The target is the SOUL heme-binding protein from Micrococcales.

Target sequence: MTQVQKYEVVKSYKDFEVRDYAPFITVSTHESGNMLSAGNQAFRELANFIFGGNQESRQIPMTTPVTEVPVDDGFEVSFVMPHDMAMRDMPTPSGANLKIAEHPAVKMAAIRFSGTVGNNSFPNNEKKLKDLLLAQGIEFDPTPIYARYNAPTTPFFLRRNEVLLSLKA

Starting minibinder sequence: QKFNRRALRKKLDQLEDNLKYGIKEIEERGLTKDNLTEEQKEDIEEWKEETKEHIEFFKERLQ

The two are predicted to dock like this:
């Protein structure tokens, strides 16, 4: 089973959850284009890194989700590192295009939906989540995180997709 | 760069099986173009394309 990014559900609403995410490490790259093309280009770079295309030739297990954050004219695409890895365990990227970053524990709201990237599902669910949070009086960082959960044996129509929004304190 | 060929082969085999099994599952559930919405048709085609792109990534590294 592919490891899932670690969190605890703090509160469940009808259409979304509030979660406490444990501290985590990402490896990320920026790619131009739409969500599909940026994701495919970034997959090549990020997958190279975790399958041994790094200076130490070390393999890192793949996890879920893969995240995409809209930036400028493209996306910052990230793999989340296994939760038991520390920064000192991270191998050195071979090129300058990858960024390794630590992230503190963070509270997020999450809305879950199915399907793929090509039908505006992510922007529509981003708006839905923002509207739900405003209705509850919950403050949030407006920058969305688009999360895709891929498992080798999961049919596409059962895939887990989410929009995440970081919450204020 | 030196890739872990055993891990690459394992992932490639899983993706090829997922593509074949997923197509057979769609057909066995009776999900044909006559009973699918346009959104569902797009989702199927995007899934096929994405899976094939990942397969090609692993095939390239195994040469």
């Amino acid at each position: 089973m592919t490891q899932v990014q670690k969190y605890e559900v703090v509160k469940s609403y009808k259409d979304f959850e509030v979660r406490d995410y444990a501290p985590f490490i990402t490896v990320s790259t920026h790619e131009s284009g739409n969500m599909l093309s940026a994701g495919n280009q970034a997959f090549r770079e990020l997958a190279n890194f975790i399958f041994g295309g790094n200076q130490e030739s070390r393999q890192i297990p793949m996890t879920t989700p893969v995240t995409e954050v809209p930036v400028d004219d493209g996306f910052e695409v990230s793999f989340v590192m296994p939760h038991d890895m520390a920064m000192r365990d991270m191998p050195t990227p071979s090129g300058a295009n990858l960024k390794i970053a630590e992230h503190p524990a963070v509270k997020m709201a999450a809305i879950r939906f199915s399907g793929t990237v090509g039908n505006n599902s992510f922007p529509n669910n981003e708006k839905k989540l923002k509207d739900l949070l405003l209705a509850q009086g919950i403050e949030f960082d407006p920058t969305p995180i688009y999360a895709r959960y891929n498992a080798p044996t999961t049919p596409f129509f059962l895939r887990r997709n989410e929009v995440l929004l970081s919450l204020k304190a | 760069q030196k890739f872990n060929r055993r891990a690459l082969r394992k992932k490639l085999d899983q993706l090829e099986d997922n593509l074949k099994y997923g197509i057979k599952e769609i057909e066995e559930r009776g999900l044909t173009k006559d009973n699918l919405t346009e959104e569902q048709k797009e989702d199927i085609e995007e899934w096929k394309e994405e899976t094939k792109e990942h397969i090609e990534f692993f095939k390239e590294r195994l040469q």

Every structure and binding effect described here is computed, not measured.

What happens when the starting binder receives N18E in helix 1, with W47Y and H54P in helix 2?

Result: Predicted affinity is essentially unchanged. Neither version has a reliable modelled position on the target, so there are no contacts to compare. The starting sequence remains the working design.

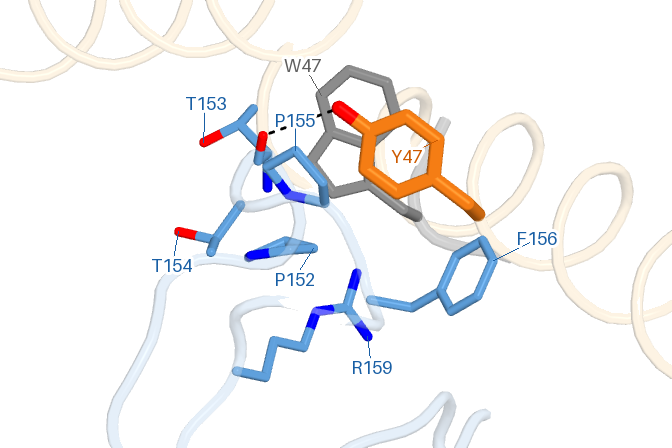
W47Y near target residues Pro152 to Phe156 and Arg159, with the old side chain gray, the new one orange and the target's residues blue. Dashes in these pictures mark polar contacts in a single prediction; the description keeps to bonds found in a majority of the models.

How does F58V, a smaller hydrophobic side chain in helix 2, affect binding?

Result: It is predicted to diminish binding. With neither version reliably docked, contacts cannot explain why. The mutant is dropped.

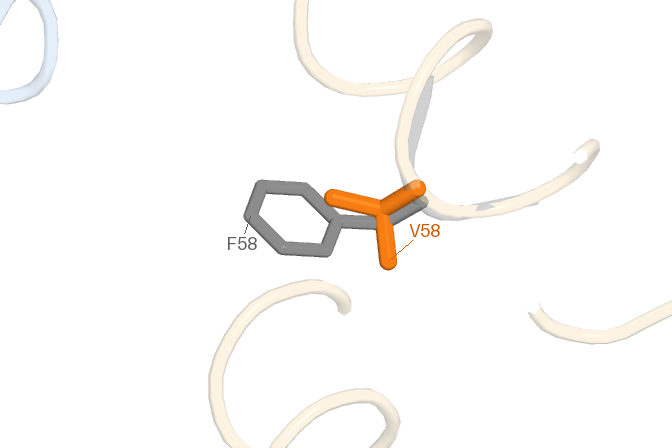
F58V, with the old binder overlaid on the new pose and no target residue near enough to draw.

What does A7V do in helix 1?

Result: Predicted binding stays about level. The binder's placement is still uncertain, so this says little about position 7, and alanine stays.

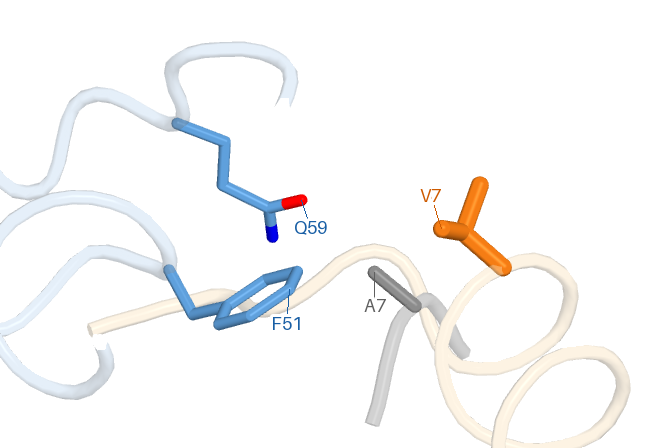
A7V beside target Phe51 and Gln59.

What follows from E53Y, which trades an acid for an aromatic ring in helix 2?

Result: Predicted affinity is higher. The binder now adopts a credible pose, with its Tyr53 against target Asn40 and Arg44. A broad ring can lie along amide and guanidinium groups, which may help seat the helix. This mutant becomes the working design.

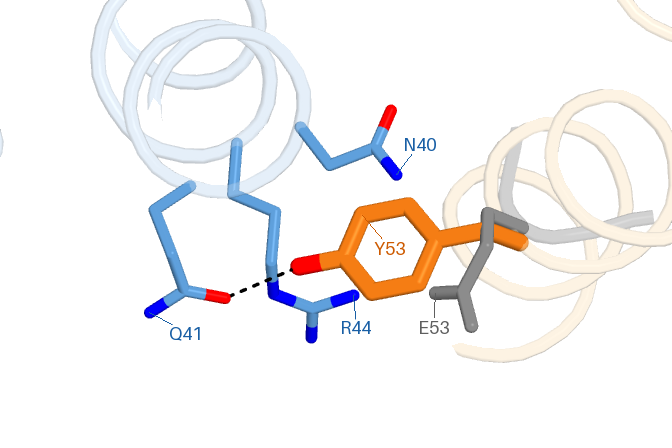
E53Y with target Asn40, Gln41 and Arg44.

How does the binder respond to I26F in helix 1?

Result: The mutant is predicted to bind more weakly. Binder Ile26 rests against target Phe157, whereas the mutant has no dependable pose. A rigid ring may fit poorly in the space isoleucine fills, and Ile26 is retained.

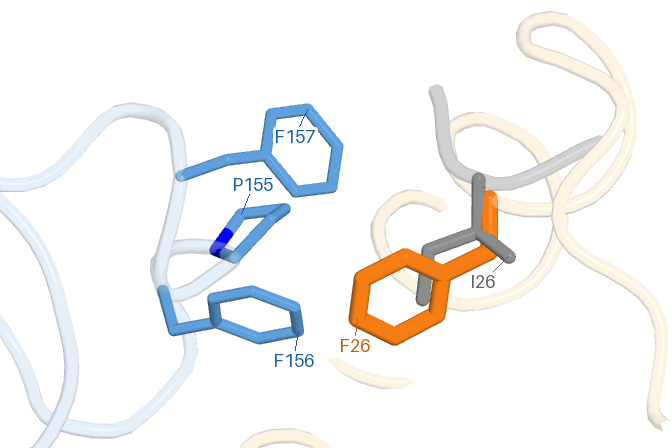
I26F near target Pro155, Phe156 and Phe157.

What is the effect of L19Y, also in helix 1?

Result: There is no appreciable predicted change. Leucine and tyrosine both touch target Thr153, so the larger side chain finds no new partner. The working design keeps Leu19.

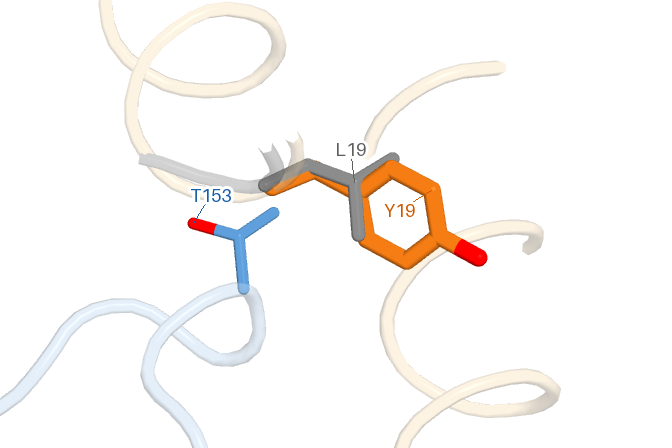
L19Y beside target Thr153.

What if D43S and E60S replace two acids in helix 2?

Result: The predicted loss is large, and the pose becomes uncertain. In the working design, Asp43 hydrogen-bonds to target Thr116 and touches Phe156, while binder Glu60 forms a salt bridge with target Arg44. Short, neutral serine probably cannot do the same jobs, though either mutation could be responsible. Both are discarded.

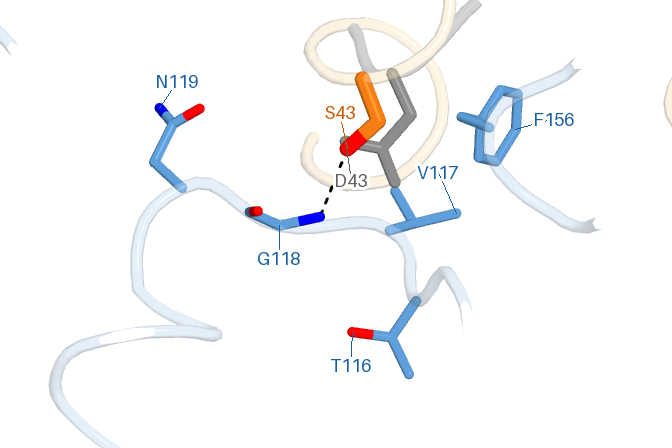
D43S with target Thr116 to Asn119 and Phe156.

How do H54D and F58H fare together in helix 2?

Result: Predicted affinity is much lower, with no trustworthy pose. Binder His54 hydrogen-bonds to target Asn40 and lies against Phe43 and Pro152, while binder Phe58 meets target Phe43 and Phe51. A charge and a polar ring plausibly suit this hydrophobic patch poorly. Neither is kept.

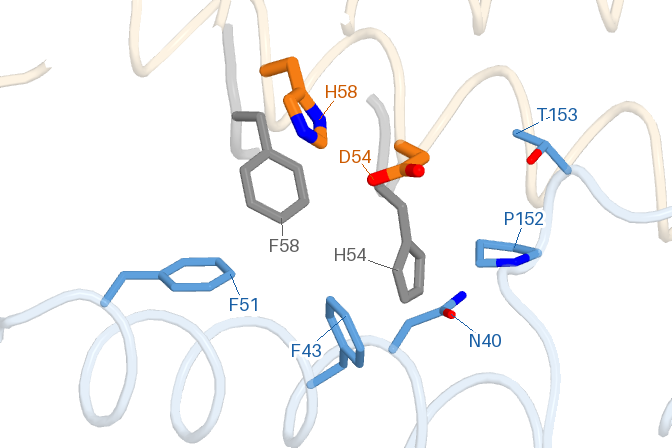
H54D and F58H with target Asn40, Phe43, Phe51, Pro152 and Thr153.

What comes of combining K2E in the N-terminal loop, R29E in helix 1 and F58I in helix 2?

Result: The trio is predicted to diminish binding sharply and is rejected. Binder Lys2 reaches target Ser57 through its backbone, which glutamate could also do. Binder Arg29 lies against target Phe157, a ring less suited to an acid, and F58I removes aromatic packing. The mutant lacks a reliable pose, and the causes cannot be separated.

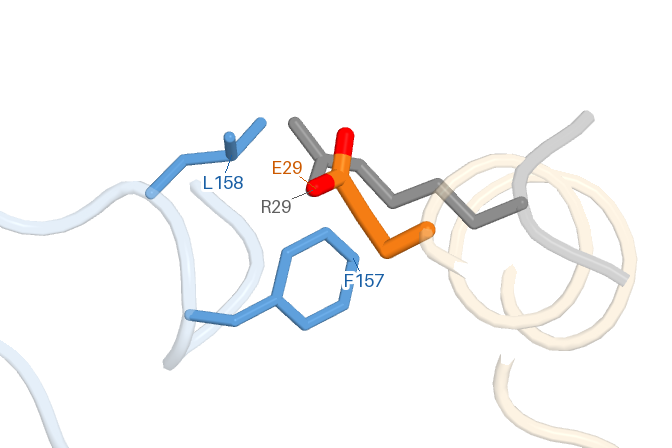
R29E near target Phe157 and Leu158.

What about A7M in helix 1 with L31I in the loop between the helices?

Result: This mutant is predicted to bind far more weakly and no longer docks convincingly. Binder Ala7 sits against target Phe51 and Gln59, and binder Leu31 against target Phe157. Methionine may crowd the first site, or isoleucine's branching may disturb the second. The working design stands.

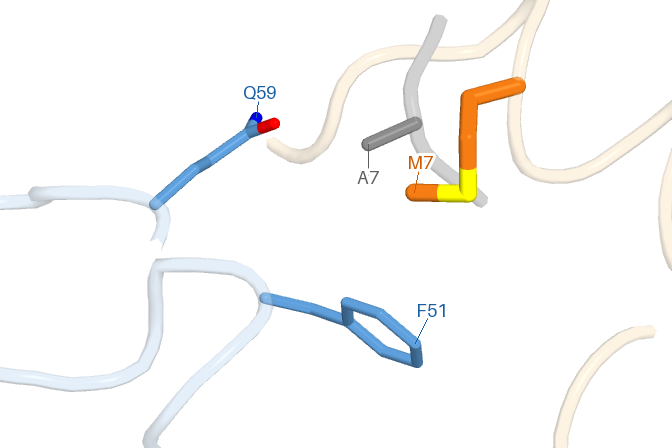
A7M beside target Phe51 and Gln59.

How does K11Y in helix 1 combine with H54Q and F57W in helix 2?

Result: Predicted affinity falls steeply, and the mutant, which has no settled pose, is dropped. Binder Lys11 touches target Phe51, while binder His54 and Phe57 cover the target helix running through Asn40, Phe43, Arg44, Ala47 and Asn48. Reshaping three contacts may spoil the fit, but no single culprit can be named.

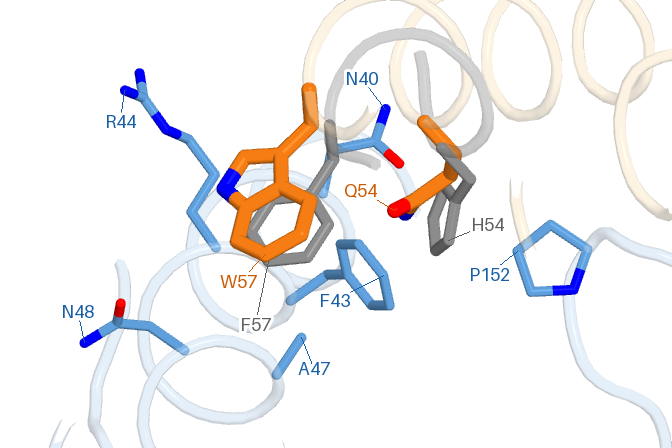
F57W and H54Q with target Asn40, Phe43, Arg44, Ala47, Asn48 and Pro152.

What happens with I44V and F58L, both in helix 2?

Result: A large loss is predicted, along with an unreliable pose, so neither is adopted. Binder Ile44 contacts target Phe156, and binder Phe58 contacts target Phe43 and Phe51. Every mutant replacing Phe58 has a lower predicted affinity, suggesting that its ring matters, although I44V is not cleared by this pairing.

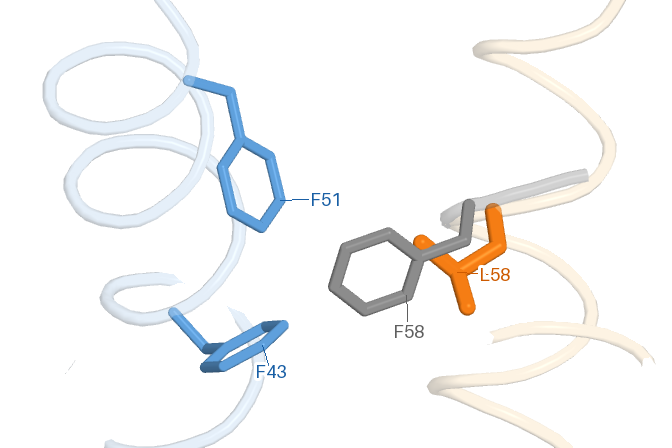
F58L near target Phe43 and Phe51.

What do N18E in helix 1 and T51S in helix 2 do as a pair?

Result: They are predicted to boost binding greatly. Binder Asn18 only grazes target Ala151 and Thr153, but the longer Glu18 hydrogen-bonds to Thr153 and Thr154, including the latter's backbone. Binder Ser51 preserves threonine's bond to the target Pro152 backbone and its contact with Thr153, while binder Glu25 loses target Leu158.

The new bonds are a plausible cause, yet N18E gave no predicted gain in the first mutant, alongside different mutations and without Tyr53. Both mutations enter the working design.

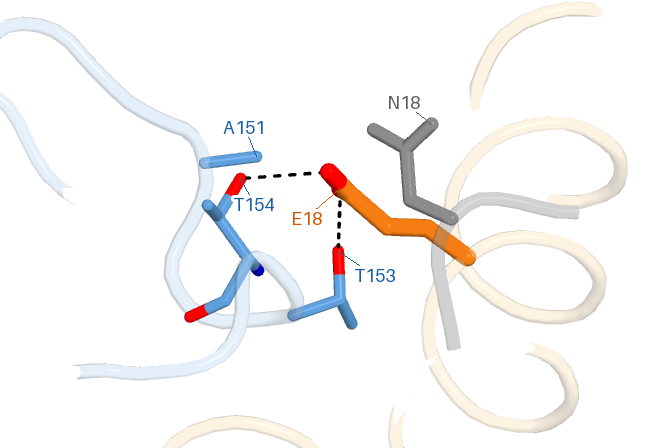
N18E with target Ala151, Thr153 and Thr154.

How does the binder fare with F3L in the N-terminal loop and W47Y in helix 2?

Result: It is predicted to bind more tightly, and both are carried forward. Binder Leu3 touches target Gly52 in place of Asn48, Phe51 and Gly53. Binder Tyr47 keeps only the Thr153 bond among tryptophan's hydrogen bonds to the target backbone, but extends its packing across Pro152 to Phe156. Binder Glu25 gains target Pro155, and binder Glu50 loses its salt bridge to target Arg159. The smaller ring may fit this loop better, but these mixed changes do not clearly explain the outcome.

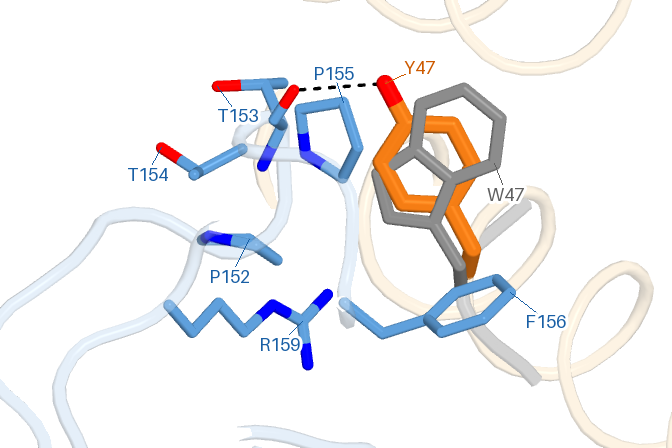
W47Y against target Pro152 to Phe156 and Arg159.

What results from Y21W and I23L in helix 1, plus I44V in helix 2?

Result: A gain is predicted, and this becomes the working design. Binder Tyr21 has no stable partner, whereas Trp21 reaches target Pro155 and Leu158 as binder Glu25 leaves Pro155. Binder position 23 makes no lasting contact either way, and Val44 still meets target Phe156. Binder Gln1 and Glu18 gain hydrogen bonds to the target's Asn54 backbone and Thr154, respectively.

Tryptophan's wider hydrophobic face may be what helps, though it is not tested alone. Valine's acceptance here also points to F58L as the likelier problem in their earlier pairing.

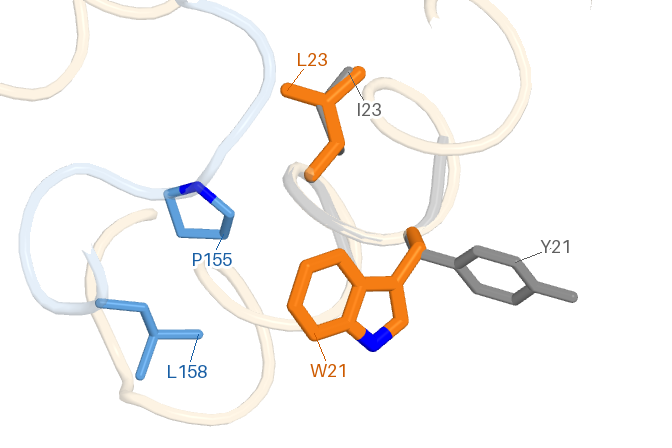
Y21W and I23L with target Pro155 and Leu158.

What is the effect of H54T with F57W in helix 2?

Result: Predicted affinity is about the same. Binder Thr54 still touches target Phe43 and Pro152 but lacks the bond to Asn40, and binder Trp57 keeps target Arg44, Ala47 and Asn48 while losing Phe43. Binder Tyr53 gains hydrogen bonds to target Arg44, as binder Glu60 loses its salt bridge and binder Arg61 moves away from that same arginine's like charge. Binder Leu31 also loses target Phe156. These changes may offset one another, and the working design is unchanged.

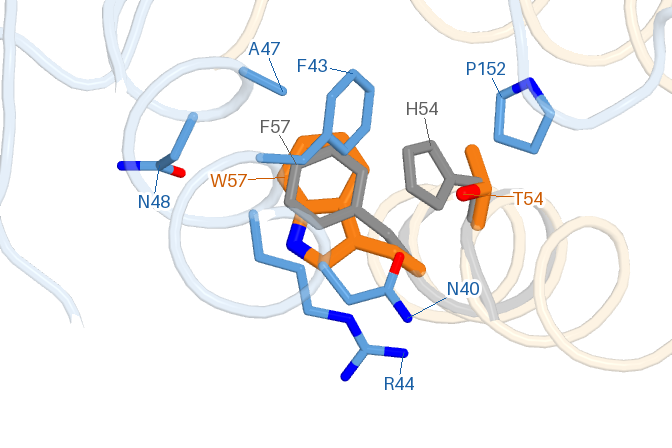
F57W and H54T with target Asn40, Phe43, Arg44, Ala47, Asn48 and Pro152.

The best design carries F3L, N18E, Y21W, I23L, I44V, W47Y, T51S and E53Y. Its predicted affinity is far higher than the start's, and its modelled interface is confident.

Final sequence: QKLNRRALRKKLDQLEDELKWGLKEIEERGLTKDNLTEEQKEDVEEYKEESKYHIEFFKERLQ

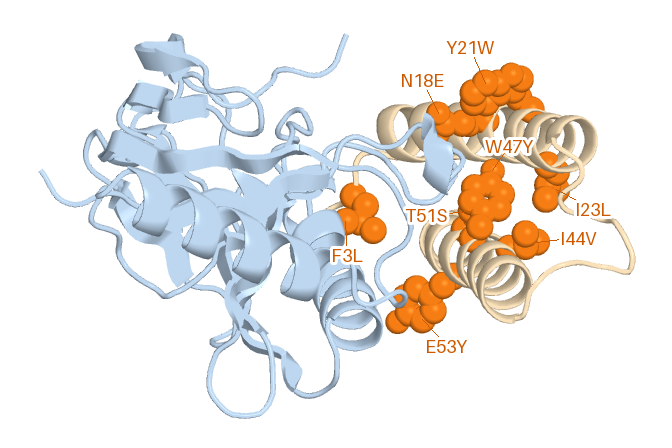
The final complex, with the target pale blue, the binder pale orange and side chains that differ from the start as orange spheres.

The predictions favor a binder that covers two target regions. On the target helix from Asn40 to Phe51, they favor aromatic packing by binder Tyr53, Phe57 and especially Phe58, with His54 alongside. On the target stretch from Pro152 to Leu158, they favor hydrogen bonding by binder Glu18, Tyr47 and Ser51, a broad ring at 21, and aliphatic side chains at 26, 31 and 44. Binder Asp43 and Glu60 supply acids for target Thr116 and Arg44.

They disfavor replacing binder Phe58 or putting phenylalanine at 26. On evidence from combined mutations only, they also argue against removing both acids, aspartate or glutamine at 54, glutamate at 29, and methionine at 7 with isoleucine at 31.